Scientist: The target is an iron-sulfur cluster biosynthesis family protein from Vagococcus, and the site spans a helix, a strand and nearby loops. The binder is a nanobody, numbered sequentially rather than by an antibody scheme.

Target sequence: MRLTITEAVLEKLGEKITPDAALYLDFIDGDSPGYQGAISCTLAVAFRFLIVTEDKEQPAFDLYQTKLTSNVGEIGVKASSLRYLEDEMRLDFNPSTYRYQLKGDSGILADQVAIECM

Starting nanobody: QVQLQESGGGLVQAGGSLRLSCAASGGTRPPPAMAWFRQAPGKAREFAAGIDLVDGSTDYEDSVKGRFTISRDNAKNTMYLQMNSLKPEDTAVYYCAAAKTYSKEPLSLEGKYDYWGKGTQVTVSS

The predicted pose of the binder on its target:
Amino acid sequence: MRLTITEAVLEKLGEKITPDAALYLDFIDGDSPGYQGAISCTLAVAFRFLIVTEDKEQPAFDLYQTKLTSNVGEIGVKASSLRYLEDEMRLDFNPSTYRYQLKGDSGILADQVAIECM
Amino acid sequence: QVQLQESGGGLVQAGGSLRLSCAASGGTRPPPAMAWFRQAPGKAREFAAGIDLVDGSTDYEDSVKGRFTISRDNAKNTMYLQMNSLKPEDTAVYYCAAAKTYSKEPLSLEGKYDYWGKGTQVTVSS
Repeated sequence: MRLTITEAVLEKLGEKITPDAALYLDFIDGDSPGYQGAISCTLAVAFRFLIVTEDKEQPAFDLYQTKLTSNVGEIGVKASSLRYLEDEMRLDFNPSTYRYQLKGDSGILADQVAIECM
Repeated sequence: QVQLQESGGGLVQAGGSLRLSCAASGGTRPPPAMAWFRQAPGKAREFAAGIDLVDGSTDYEDSVKGRFTISRDNAKNTMYLQMNSLKPEDTAVYYCAAAKTYSKEPLSLEGKYDYWGKGTQVTVSS
């Protein structure tokens, strides 16, 4: 299972993706670190792309043991999230909506992906 | 901290070949770009070859183009420089360099790179 970070996204976020950073694709639910909003059927943002830097290690990321391969290295995901993912995906930027999007072979998997640096 | 270790340098006759290696360790992700720079005695350090590890593109200084080939082994997190048809003017200390983060700066720009190896000596005798 692979996630490609497009050049458009790298131009915006690449300076934060350091060799020591941990990267996660987070399907937002009650187990998601640092998310305090209610989970509901009207959730406006279903996914986060997390950039976790420096010496911070948080036990809540222990659930992110499944790894996607990518052009920027391994990306952690929760095993429970796999049902919402596809074998070939892209994190892209839509300049018309000013939104990050998760795309797969079937089309847009998420029209809005939040970017969080921790 | 990312640490870079060069190997494969040595003495070789003109027309010969060497393969330099640079092993990267100490980070959780591969650097977005890596390069070889070289410094001949009495000269400034200059770009030899670089590789963008995000899209796989490469760049070479004109005097080495066609003779040197930069490559990466993803399984070993190791960059290589295959140097063929070596000439006495290729004699230099060769430094491995790695970028910390993605940037638009050219592969040939020394300021693109944040991590540097200690260098390995290449001597080409006539």

Colleague: The structures and binding effects here are all model predictions, so experiments might show something different. The starting nanobody has no reliably predicted position on the target.

Scientist: Does binding survive T28->I intact?

Colleague: Yes, and it is predicted to improve greatly. In CDR1, I28 makes a backbone-to-backbone hydrogen bond with target P19 and rests against D20, A21 and A22. The more hydrophobic side chain may help seat the loop there. This mutant becomes the running best.

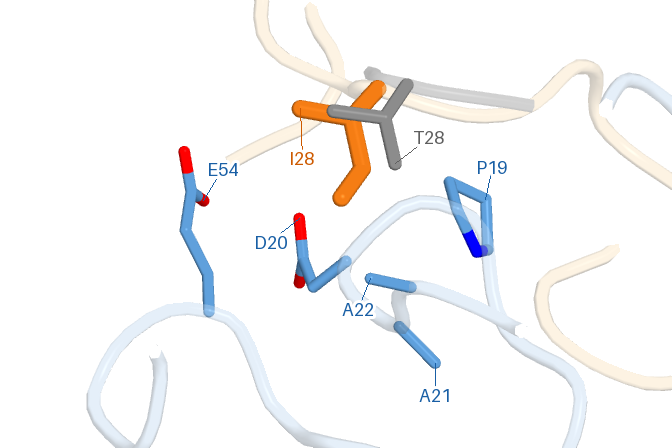
T28->I is shown near target P19, D20, A21 and A22, with the old side chain gray, the new one orange and target residues blue. Throughout, dashed lines are the polar contacts of just the one model drawn; only those that persist from model to model count as bonds in the text.

Scientist: Quick sanity check on V54->R + Y102->W + Y115->I: gain, loss, or wash?

Colleague: A large predicted loss. V54 in CDR2 lay against target N71. In CDR3, Y102 met target L10 and G14, while Y115 grazed P19. Now no convincing complex forms. The bulkier R54 or W102 may crowd the site, but neither is tested alone.

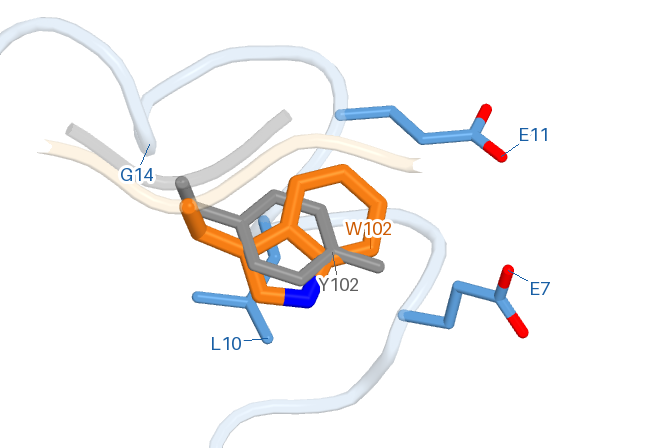
Y102->W is shown with target E7, L10, E11 and G14.

Scientist: Hypothetically, would P30->F + T101->E + Y115->F make binding worse or better?

Colleague: Worse, in the prediction, and the nanobody sits differently. Position 30 leaves target G73 for L10, I17, N71 and V72, and its backbone bonds to N71. Position 101 trades target E15 for a hydrogen bond to the E7 backbone, and F115 has no stable partner. New contacts need not mean a better fit.

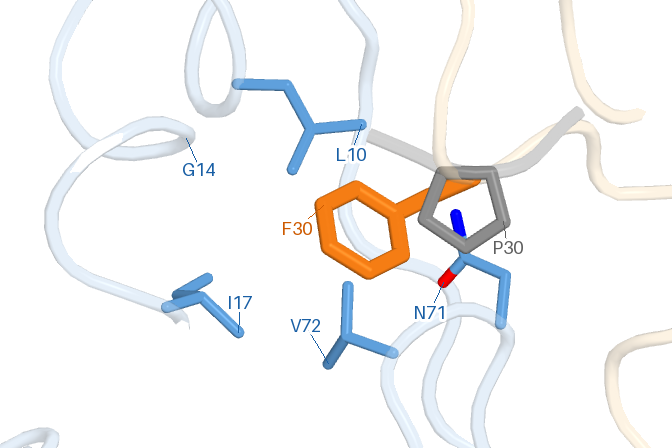
P30->F is shown with target L10, I17, N71 and V72, the old binder overlaid on the new pose.

Scientist: Would G26->Q + I28->F + P30->D likely compromise the hold on the target?

Colleague: Yes, the modelled hold suffers badly. These CDR1 positions lay along target P19 to A22 and G73, and the mutant has no dependable placement. An oversized ring at 28 or a charge at 30 could be responsible, but their effects can't be separated.

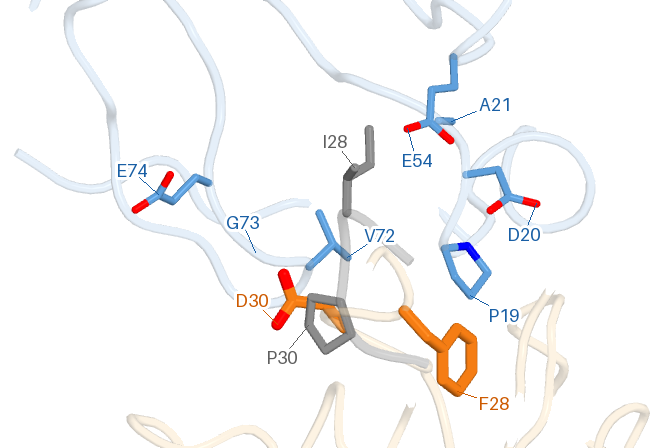
I28->F + P30->D is overlaid on the earlier pose, near target P19 to A21 and V72 to E74.

Scientist: Is G27->Y an upgrade over the running best?

Colleague: No, it's a predicted downgrade. G27 only brushed target P19 and D20, yet with tyrosine the docking becomes uncertain. CDR1 may need glycine's small size or backbone freedom here.

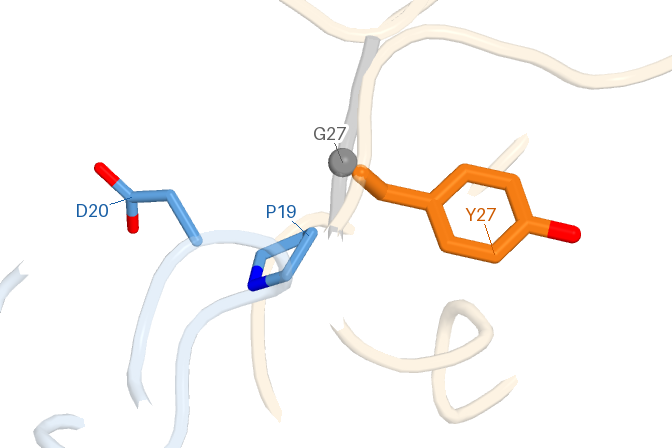
G27->Y is shown beside target P19 and D20.

Scientist: Does L53->Q strengthen the hold?

Colleague: No, computed binding stays roughly where it was. Either side chain at this CDR2 position just skims target N71, which may explain the tolerance, though binder P30 loses contact with target G73. The running best is unchanged.

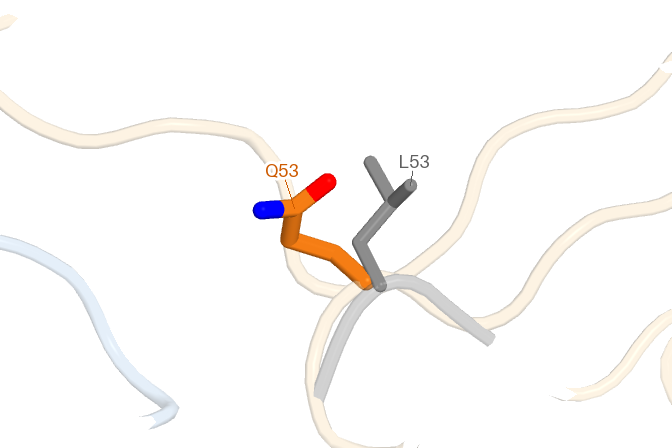
L53->Q is shown with no target residue close enough to draw.

Scientist: Does binding survive G26->R + I28->L + K100->V intact?

Colleague: No, it is predicted to weaken sharply. G26 grazed target D20, I28 lay along P19 to A22, and K100 in CDR3 leaned on T18. No clear binding mode remains. Leucine branches differently from isoleucine and may fit poorly, but the other substitutions could matter as much.

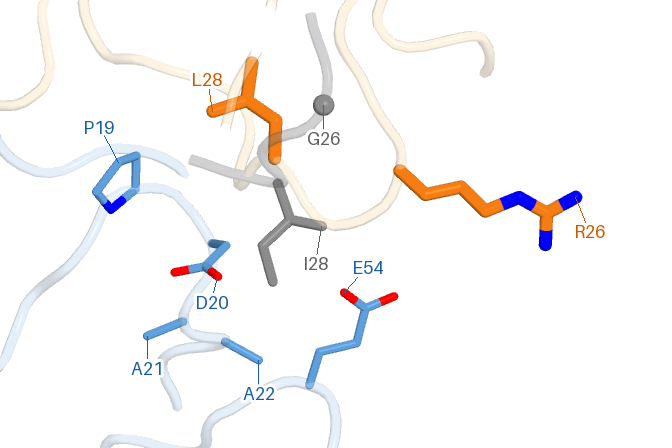
I28->L + G26->R is shown with target P19 to A22.

Scientist: T101->S: gain, loss, or wash?

Colleague: A predicted wash, and it isn't kept. Serine meets target E15 as threonine did, so the methyl group seems dispensable. Binder K104 loses its salt bridge to target E7 at no evident cost.

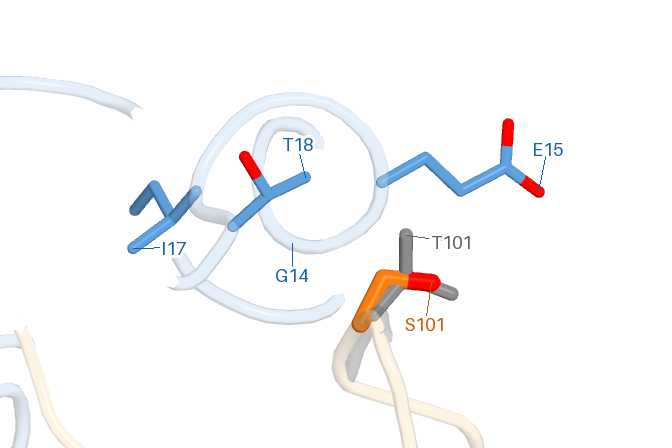
T101->S is shown with target G14, E15, I17 and T18.

Scientist: Would T101->K make binding worse or better?

Colleague: Neither, as modelled. Lysine stays against target E15 and adds a salt bridge to it. The attraction may be offset by the cost of shedding water and restraining a flexible side chain. T101 stays.

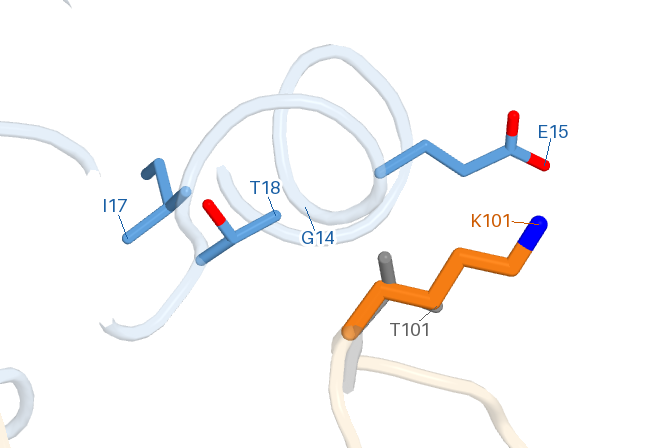
T101->K is shown with target G14, E15, I17 and T18.

Scientist: Would L53->Q + V54->S + L109->S likely compromise the hold?

Colleague: Unlikely; the hold is predicted to tighten greatly. Q53 still skims target N71, and where V54 rested against N71, S54 hydrogen-bonds to it through its own backbone. Position 109 in CDR3 has no lasting contact before or after. Elsewhere, binder P30 gains target V72, P32 gains P19 and Y102 gains I17, while K104 loses its salt bridges to target E7 and E11.

A smaller residue at 54 may let the loops settle closer, though no mutant isolates that. All three substitutions enter the running best.

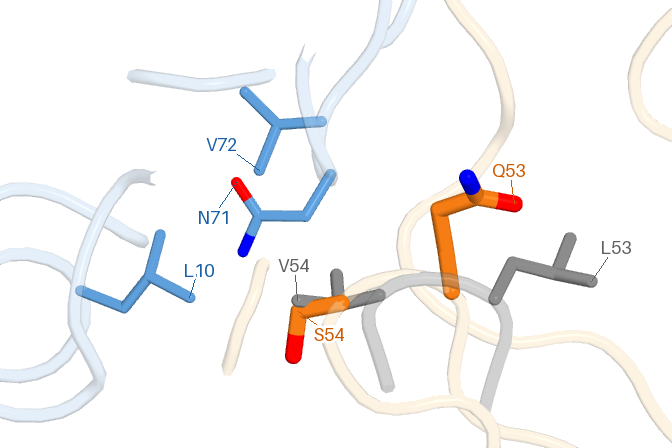
V54->S + L53->Q is shown with target L10, N71 and V72.

Scientist: Is G27->N + I28->P + Y102->F an upgrade?

Colleague: No, it's a steep predicted downgrade, with no trustworthy docking. G27 and I28 sat by target P19 and D20, and Y102 covered L10, G14, I17 and V72. Proline restricts the backbone and lacks an amide hydrogen, so it could disturb the pairing with P19. Losing the glycine or the tyrosine hydroxyl might also contribute.

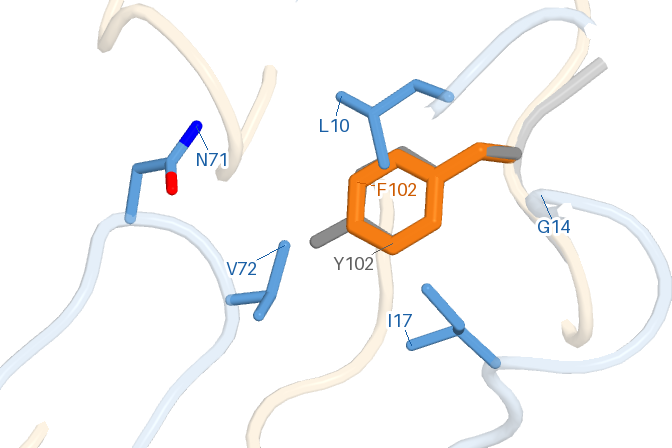
Y102->F is shown with target L10, G14, I17, N71 and V72.

Scientist: Does G26->P strengthen the hold?

Colleague: No, expected binding is about the same. Position 26 gives up its faint contact with target D20. Binder R29 gains contact with target A21 and G73, including a hydrogen bond to the G73 backbone, while P30 loses V72. These shifts may cancel out, and G26 stays.

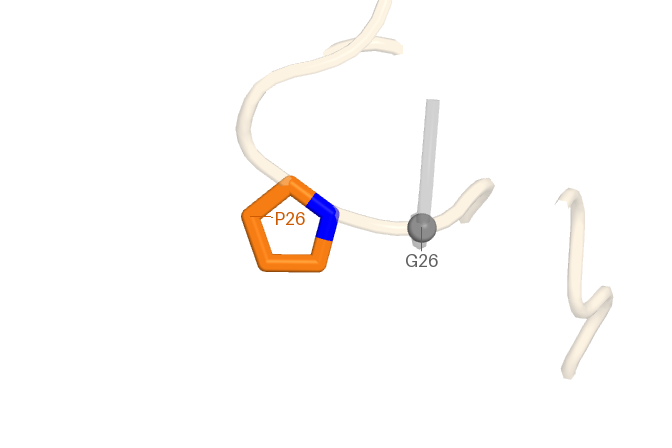
G26->P is shown with the old binder overlaid on the new pose and no target residue near enough to draw.

Scientist: Does binding survive R29->Y + Q53->E + T101->Y intact?

Colleague: No, predicted binding falls heavily, and the nanobody has no settled position. R29 lay against target P19 and L23 and hydrogen-bonded to the backbones of P19 and E74. Q53 grazed N71, and T101 met E15. Losing the arginine is a plausible cause, since the other positions tolerate some change, but it isn't isolated.

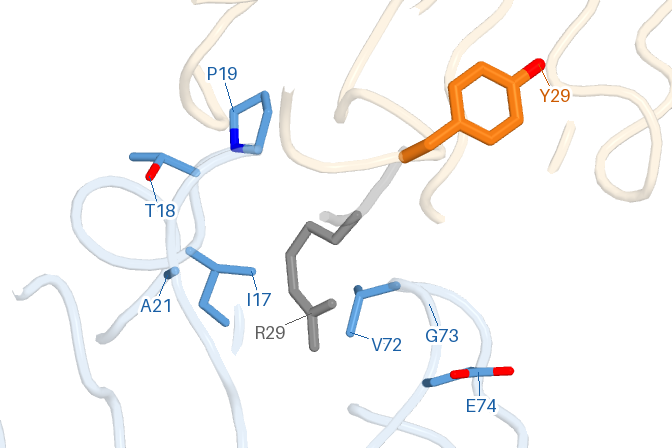
R29->Y is overlaid on the earlier pose, near target P19, A21, G73 and E74.

Scientist: Quick check on S54->Y: gain, loss, or wash?

Colleague: A large computed loss. Tyrosine lies against target L10, N71 and V72, but the backbone bond to N71 goes. Binder Y102 leaves target I17 and V72 for E7 and E11, P32 loses P19, and K104 regains its salt bridge to E11. The new ring seems to compete with Y102 for the same hydrophobic patch.

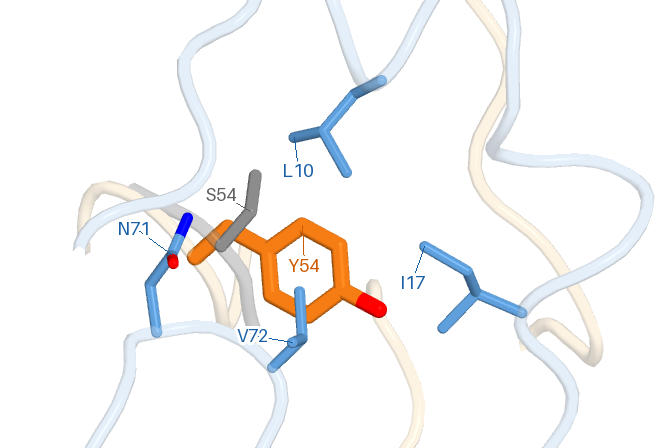
S54->Y is shown with target L10, I17, N71 and V72.

Scientist: Hypothetically, would A99->D make binding worse or better?

Colleague: Far worse, by prediction. Both residues at this CDR3 position only graze target P19, and binder K104 gains a salt bridge to target E11. The contacts don't explain the drop.

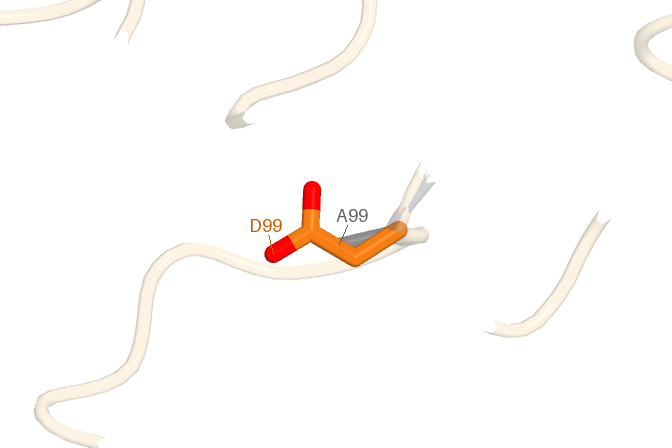
A99->D is shown with no target residue close enough to draw.

Scientist: Would Y102->Q likely compromise the hold?

Colleague: Yes, the predicted hold weakens severely. Glutamine still touches target G14 but loses the backbone bond to it, along with L10, I17 and V72. Binder P32 also loses target P19, and a salt bridge from K104 to target E11 doesn't compensate. A flexible polar side chain probably can't cover this patch as the ring does.

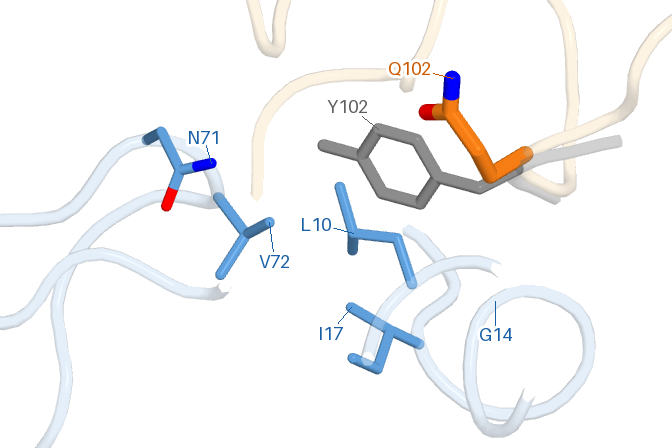
Y102->Q is shown with target L10, G14, I17, N71 and V72.

Scientist: Is P30->I an upgrade over the running best?

Colleague: No, it's a major predicted downgrade. Proline sat against target V72 and G73, whereas isoleucine finds no steady contact, although binder R29 gains target A21. Proline's compact, rigid ring probably matters more than hydrophobicity alone.

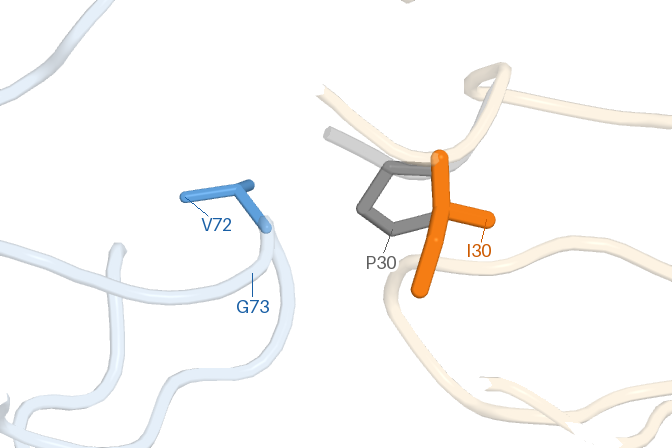
P30->I is shown with target V72 and G73.

Scientist: Which design comes out best overall?

Colleague: The one carrying T28->I + L53->Q + V54->S + L109->S. It has a confidently modelled interface and is predicted to bind far better than the start.

Final sequence: QVQLQESGGGLVQAGGSLRLSCAASGGIRPPPAMAWFRQAPGKAREFAAGIDQSDGSTDYEDSVKGRFTISRDNAKNTMYLQMNSLKPEDTAVYYCAAAKTYSKEPLSSEGKYDYWGKGTQVTVSS

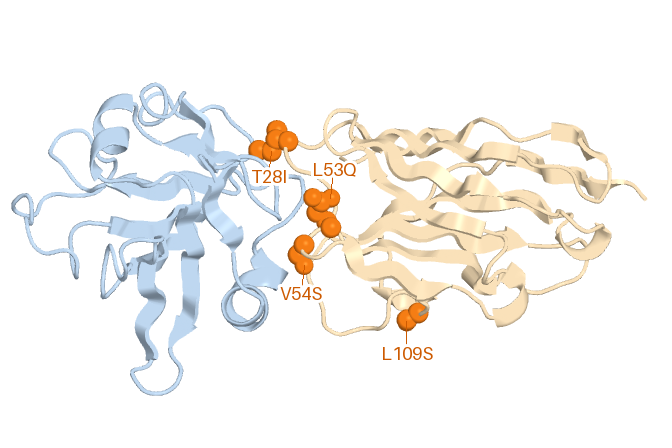
The final complex is shown with the target pale blue, the binder pale orange and side chains that differ from the start as orange spheres.

Scientist: So what does this target want from a binder?

Colleague: The predictions favor a CDR1 that pairs its backbone with target P19. That loop uses hydrophobic I28 along target D20 to A22, long R29 reaching L23 and the E74 backbone, and rigid P30 on V72 and G73. Binder P32 and framework V2 also rest on P19. They favor tyrosine at binder 102, over target L10, G14, I17 and V72, and a small residue such as serine at 54, beside N71.

Binder positions 26, 53 and 101 tolerate some change, and extra salt bridges to the target helix bring no evident predicted gain. The predictions argue against bulk at 27 or 54, aspartate at 99, and replacing P30 or Y102.